# Editing a minibinder against a Pam3 gp18 domain-containing protein

The target is a cyanophage baseplate Pam3 plug gp18 domain-containing protein from Peptostreptococcaceae.

Target sequence: MNLDELTDTTLEEIEYLKIEKENIPYCFTYDYGKHIFEFEISYNEVNDFFTADLYLLEGINKIPIVIGEKIMLNQMLFKTKAYLNINLPKLIPYDFSENSKRAGFDEIDNIYLVVVKDVAI

Starting minibinder sequence: SNERKINRLRFAVADGRLHIVVTERSADSDDERLLGEREVPLDREGMTPAELARRARRIAFEFAEEVERAQ

Structure prediction before any mutation:
């Protein structure tokens, strides 16, 4: 099926990430804008929440941007660093079933880290 | 600890049908692999554009969840 051939439609494109709780702790790279980032995902067993560390990769350098960001439903990650002159990944943890009350261990499989697209003016 | 694939959900409503495509790509390339696709009835009649978009999005993500579980 080729969605680009539809003429009378609302077309949506959404990128997302999932947390693999069985593989924690883990890291991965993500190309966003003009940069390559590294995410490190961890879990706090005492208080039952997940965290993300964000690094900017520049050659052999791994530059910390955010450490220990708590992953919370409906809260954009890394927004406290929006003042930096760097286009950071914009992710919102979201539960499309609307059943989850928090992003804990039991709920995380139903939660999507949705990539927010910049809106052109 | 190294490569993560990014999922992409594309969907559109046309001719009373919702068309859904789920792909994955490498985080460091634009190469895409089809994970699943589905077409279901979804009529615009009696819905505002916002209601239609919301309902379409819900159905599309339910399908994406099914596709993810099949991996």
């Amino acid at each position: 099926m080729n969605l680009d051939e539809l003429t009378d439609t609302t077309l949506e494109e959404i990128e997302y990430l999932k947390i693999e709780k069985e593989n924690i702790p883990y890291c991965f790279t993500y190309d966003y804008g003009k940069h390559i980032f590294e995410f490190e995902i961890s879990y706090n067993e005492v208080n039952d929440f997940f965290t993300a560390d964000l690094y900017l990769l520049e050659g052999i350098n791994k530059i910390p941007i955010v450490i220990g960001e708590k992953i919370m439903l409906n809260q954009m990650l890394f927004k406290t660093k929006a003042y930096l002159n760097i286009n950071l990944p914009k992710l919102i943890p979201y539960d499309f079933s609307e059943n989850s009350k928090r992003a804990g261990f039991d709920e995380i499989d139903n939660i999507y880290l949705v990539v927010v697209k910049d809106v052109a003016i | 600890s190294n490569e993560r694939k990014i999922n992409r959900l594309r969907f559109a409503v046309a001719d009373g049908r919702l068309h859904i495509v789920v792909t994955e790509r490498s985080a460091d390339s634009d190469d895409e692999r089809l994970l699943g696709e589905r077409e279901v009835p979804l009529d615009r009649e009696g819905m505002t554009p916002a209601e239609l978009a919301r309902r379409a999005r819900r159905i599309a993500f339910e399908f994406a969840e099914e596709v993810e579980r099949a991996q």

All structures and binding effects described here are computed predictions, not experimental measurements.

## 1. L to M at position 9

The binder's L9, in its first strand, formed a backbone hydrogen bond with the target's I14. With methionine there, predicted affinity was lower, and the edit was dropped.

M9 kept that bond, while the binder's I6 lost contact with the target's E15. Branched leucine may have supported the strand better than flexible methionine, though the contacts offered little explanation.

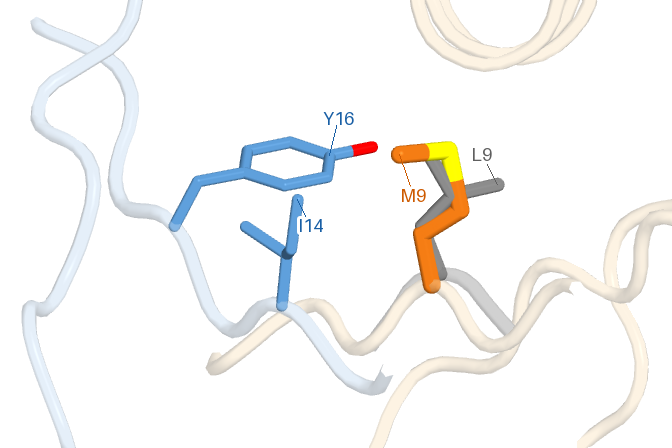
L to M at binder position 9, with the old side chain in gray, the new one in orange and the target's I14 and Y16 in blue. Dashes in these pictures mark polar contacts in a single prediction; the description keeps to bonds found in a majority of the models.

## 2. F to W at position 11

Farther along the strand, F11 paired its backbone with the target's E12 and rested against E12 and I14. The tryptophan variant had higher predicted affinity and became the parent sequence.

W11 kept the same partners, but the binder's helix changed its contacts. R58 gained hydrogen bonds to the backbone of the target's F96 and S97, F61 reached the target's Y94, and R57 lost its salt bridge to the target's E12. The larger ring may have filled the space between strand, helix and target more fully.

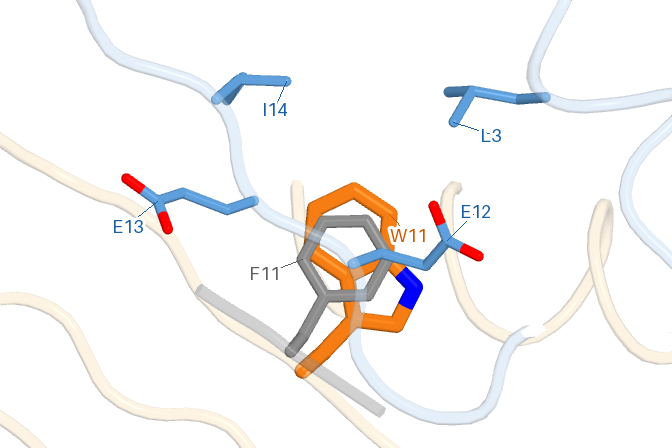
F to W at binder position 11, with the target's L3, E12, E13 and I14.

## 3. A to R at position 14

In the parent sequence, A14 of the first strand had no consistent contact with the target. Arginine left predicted affinity about the same and was not kept.

R14 reached the target's L6, but this contact was probably too peripheral to matter.

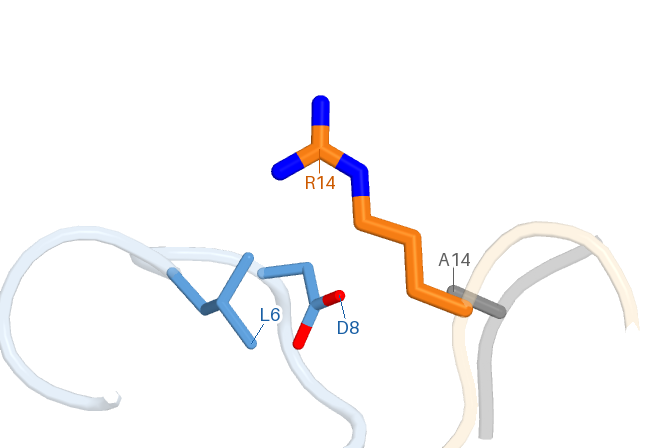
A to R at binder position 14, near the target's L6 and D8.

## 4. R to L at position 57

R57, in the binder's helix, only grazed the target's Y94 and E98. The model nevertheless rated the leucine variant less likely to bind, so arginine stayed.

L57 touched the target's F96, and the binder's A27 met the target's Y30. However, the binder's R58, F61 and E65 lost contacts with the target's S97, Y94 and F96, respectively. A positive charge near E98 may have helped position the helix.

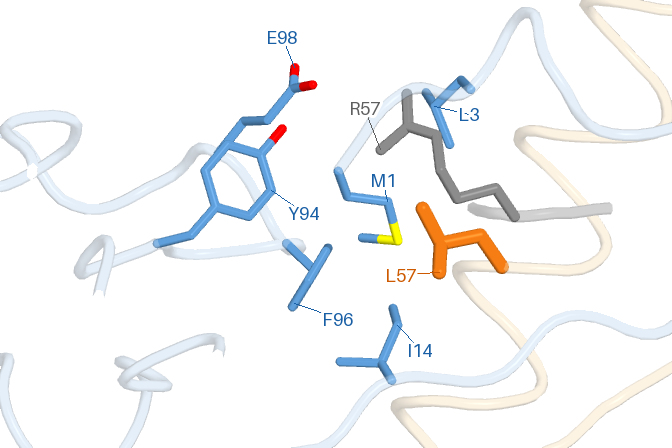
R to L at binder position 57, with the target's M1, L3, I14, Y94, F96 and E98.

## 5. E to Q at position 68

Near the end of the helix, E68 hydrogen-bonded to the target's Y16 and lay against Y16 and Y112. Predicted affinity hardly moved with glutamine, and the parent sequence was retained.

Q68 preserved these interactions. Glutamine has a similar shape and can also hydrogen-bond, which suggests that the charge mattered little.

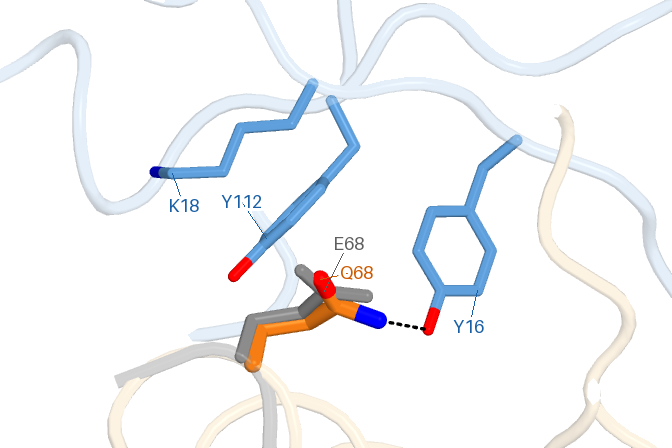
E to Q at binder position 68, beside the target's Y16, K18 and Y112.

## 6. V to T at position 22

The binder's V22, in the second strand, made only faint contact with the target's Y16. The threonine variant was about as likely to bind, by the model, and was set aside.

T22 was just as marginal a contact, and the binder's R58 lost its bond to the target's F96. Threonine branches like valine, so it probably fitted the strand similarly.

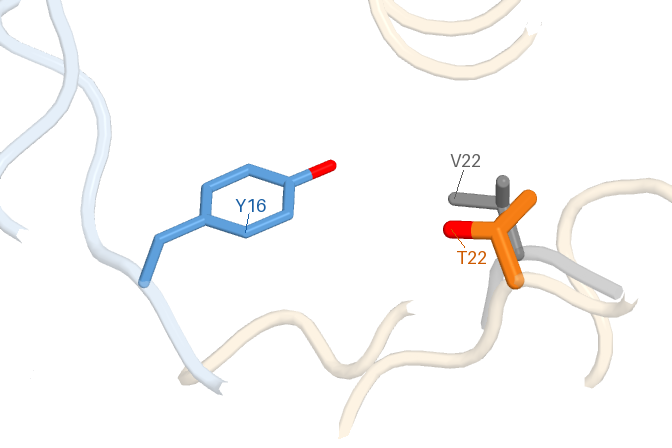
V to T at binder position 22, near the target's Y16.

## 7. R to N at position 10

In the middle of the first strand, R10 lay against the target's E13. With asparagine, predicted affinity was much lower, and the edit was discarded.

N10 still touched E13, and the binder's E68 reached the target's K18. But the binder's R58 lost its bonds to the target's F96 and S97, and F61 left the target's Y94. R10 had formed a salt bridge with the target's D4 in the starting design, so a long, positive side chain probably suited this acidic region.

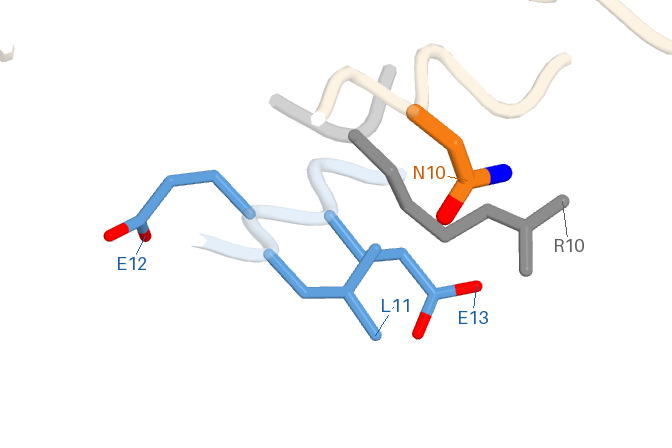
R to N at binder position 10, with the target's L11, E12 and E13.

## 8. W to N at position 11

The binder's W11 covered the target's E12 and I14 and shared a backbone hydrogen bond with E12. Asparagine lowered predicted affinity, so tryptophan was carried forward.

N11 kept the backbone bond but lost the side-chain packing. New salt bridges, from the binder's R10 to the target's E13 and from R57 to the target's E12, apparently could not compensate. Together with the phenylalanine comparison, this suggested that the position benefited from aromatic bulk.

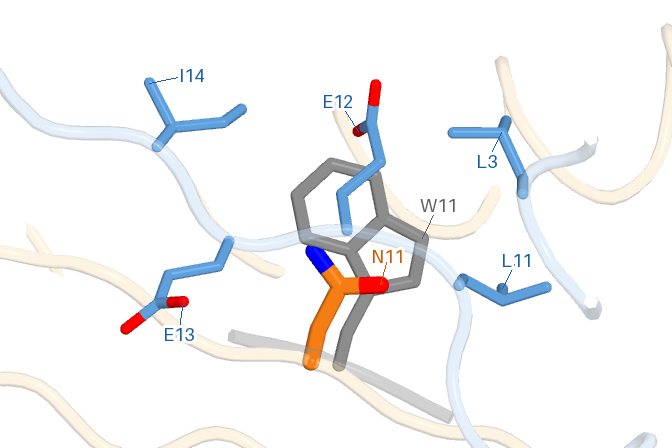
W to N at binder position 11, with the target's L3, L11, E12, E13 and I14.

## 9. F to Y at position 61

From the binder's helix, F61 pressed against the target's I14 and Y94. Tyrosine made no clear difference to predicted affinity and was not adopted.

Y61 held both contacts and added the target's F96. The shared aromatic ring probably did the useful work, with little gained from the hydroxyl.

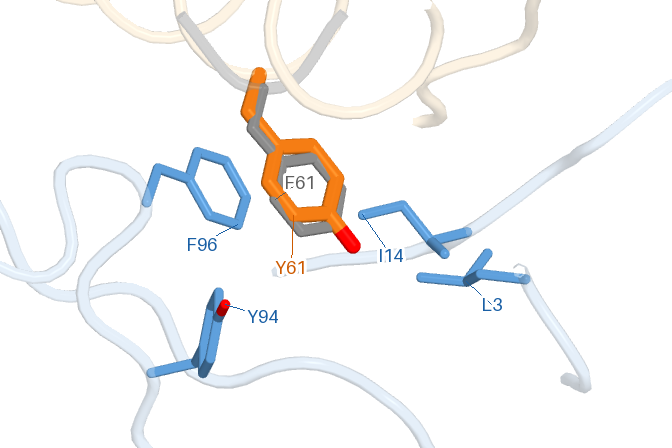
F to Y at binder position 61, among the target's L3, I14, Y94 and F96.

## 10. A to L at position 53

The binder's A53, earlier in the helix, made no lasting target contact. Predicted affinity was essentially unchanged with leucine, and alanine remained.

L53 found no stable partner either, so the extra bulk seemingly added nothing to the interface.

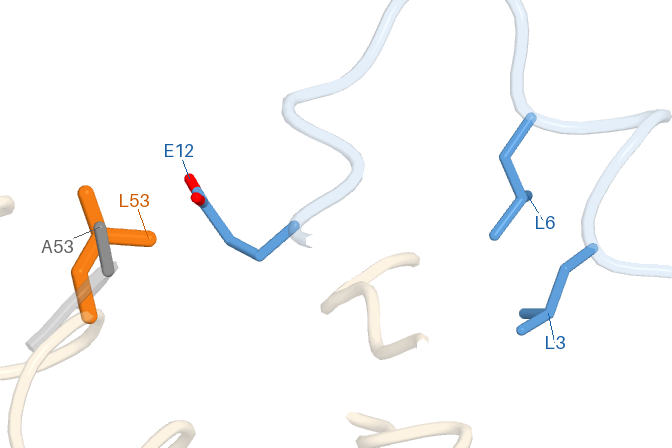
A to L at binder position 53, with the target's L3, L6 and E12.

## 11. A to T at position 12

In the first strand, A12 touched the target's L11. The model scored the threonine variant about level with the parent sequence, which stayed in place.

T12 lost that contact, but the binder's W11 picked up the target's L11 and E13, and R57 formed a salt bridge with the target's D4. The binder's R58 also lost its bond to the target's S97. These gains and losses may have balanced out.

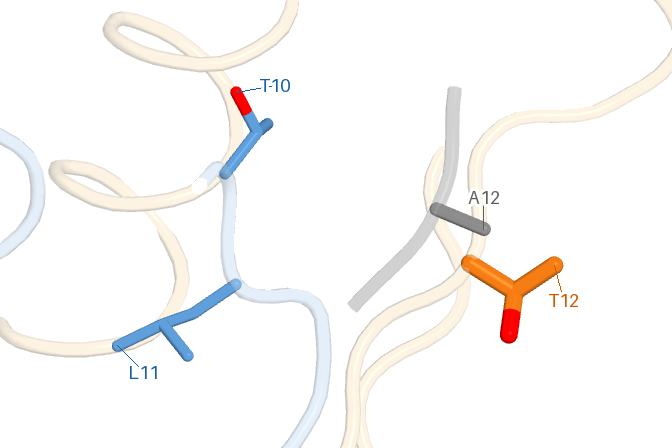
A to T at binder position 12, beside the target's T10 and L11.

## 12. N to Y at position 7

N7, early in the first strand, met the target's Y16 through backbone pairing, a side-chain hydrogen bond and packing. Tyrosine raised predicted affinity, and this variant became the parent sequence.

Y7 gave up the side-chain hydrogen bond but kept the pairing and packing. The binder's E68 shifted from the target's Y16 to K18, and R58 lost its bond to the target's S97. A broad ring against Y16 may have been worth more than the lost polar contacts.

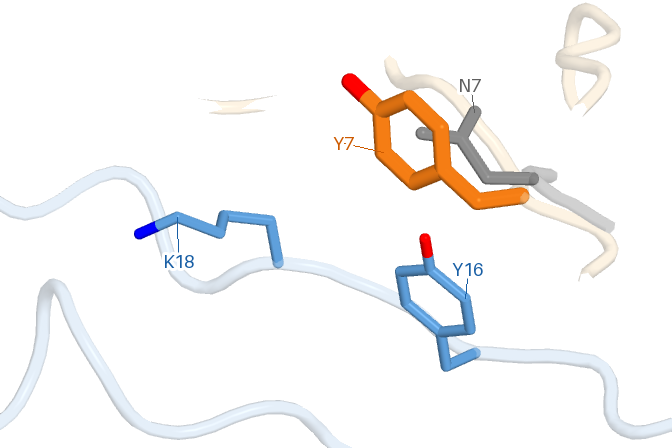
N to Y at binder position 7, with the target's Y16 and K18.

## 13. E to I at position 65

The helix residue E65 touched the target's F96 and hydrogen-bonded to the backbone of S97, but it also sat near the target's negatively charged D95. With isoleucine, the model found the binder more likely to bind, and the edit joined the parent sequence.

I65 nestled against the target's F96, S97 and N110. Removing the charge repulsion and placing a hydrophobic side chain beside F96 probably outweighed the lost hydrogen bond.

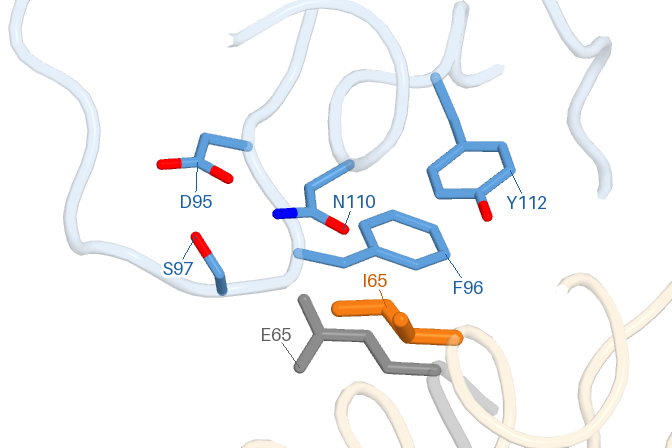
E to I at binder position 65, with the target's D95, F96, S97, N110 and Y112.

## 14. N to A at position 2 and I to L at position 6

N2, in the binder's opening loop, brushed the target's C27, F28 and T29, while I6 in the first strand contacted the target's E15 and L17. Predicted affinity was higher for the double variant, and both edits were carried forward.

A2 formed a backbone hydrogen bond with the target's C27, and L6 kept the same partners as isoleucine. The loop may have been better anchored, or leucine may have fitted better. Neither edit was tried alone, so their contributions could not be separated.

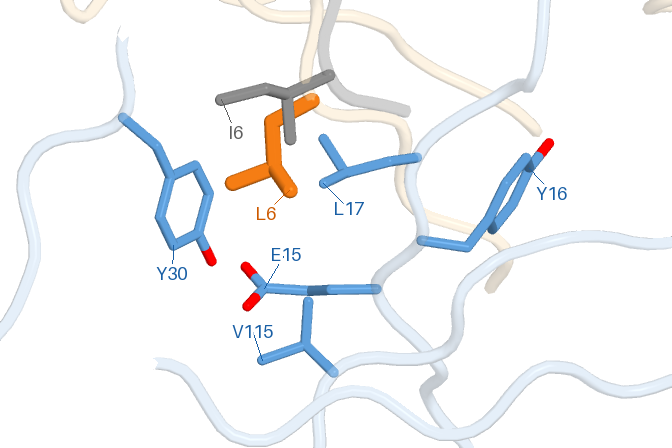
I to L at binder position 6, with the target's E15, Y16, L17, Y30 and V115.

## 15. E to Q at position 68

In this parent sequence, E68 touched the target's Y16, K18 and Y112, hydrogen-bonded with Y16 and K18, and formed a salt bridge with K18. Glutamine again gave about the same predicted affinity and was not kept.

Q68 retained everything but the salt bridge, and the binder's R4 gained a hydrogen bond to the backbone of the target's T29. Shape and hydrogen bonding again seemed to matter more than charge.

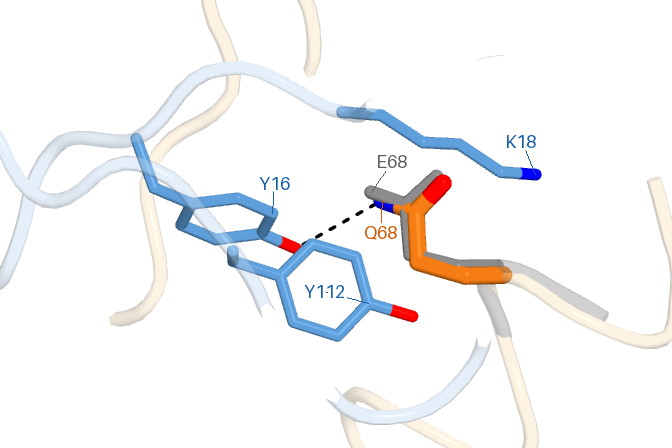
E to Q at binder position 68, with the target's Y16, K18 and Y112.

## 16. R to E at position 10

The binder's R10 now formed a salt bridge with the target's D4 and lay along E13. The glutamate variant was far less likely to bind, by the model, and arginine was retained.

E10 lost the salt bridge and brought a negative charge close to E13. The binder's R4, R57 and A64 also lost contacts with the target's Y30, Y94 and F96, respectively. Since neutral asparagine had fared poorly too, losing arginine probably mattered in itself, beyond any repulsion.

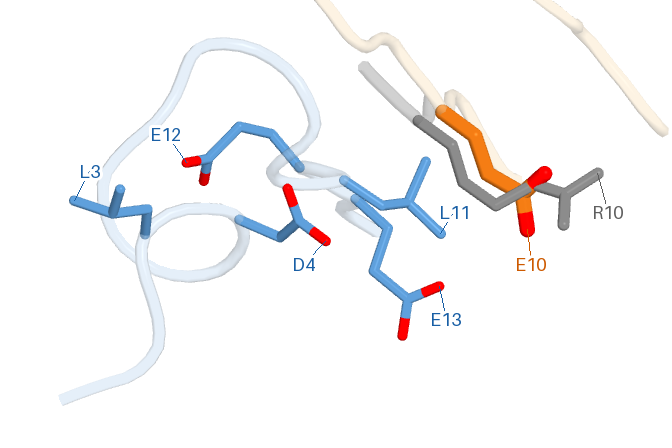
R to E at binder position 10, with the target's L3, D4, L11, E12 and E13.

## What this target wants from a binder

The best design overall was variant 14, which carried A2, L6, Y7, W11 and I65. Its predicted affinity was much higher than that of the starting design, and its interface was modelled with confidence.

Final sequence: SAERKLYRLRWAVADGRLHIVVTERSADSDDERLLGEREVPLDREGMTPAELARRARRIAFEFAIEVERAQ

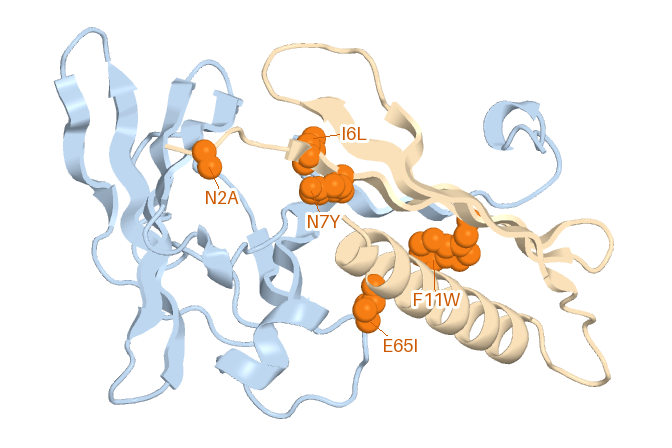
The final complex, with the target in pale blue, the binder in pale orange and the side chains that differ from the start as orange spheres.

The predictions favor a binder strand that pairs through positions 7, 9 and 11 with the target's Y16, I14 and E12. They prefer tyrosine at 7, leucine over methionine at 9, and a large aromatic at 11, where tryptophan did best. Between these, the binder's R8 and R10 face the target's acidic D4, E13 and E15, although only R10 was tested. Alanine at 2 and leucine at 6 are favored as a pair.

On the helix, the model favors arginine at 57 near the target's Y94 and E98, and hydrophobic isoleucine at 65 against F96. It accepts phenylalanine or tyrosine at 61 beside the target's I14 and Y94, and glutamate or glutamine at 68 beside Y16. The edits at binder positions 12, 14, 22 and 53 made little predicted difference.

Above all, the predictions argue against a neutral or negative replacement for the binder's R10. They also disfavor a small polar residue at 11, leucine at 57 and a negative charge at 65 next to the target's D95.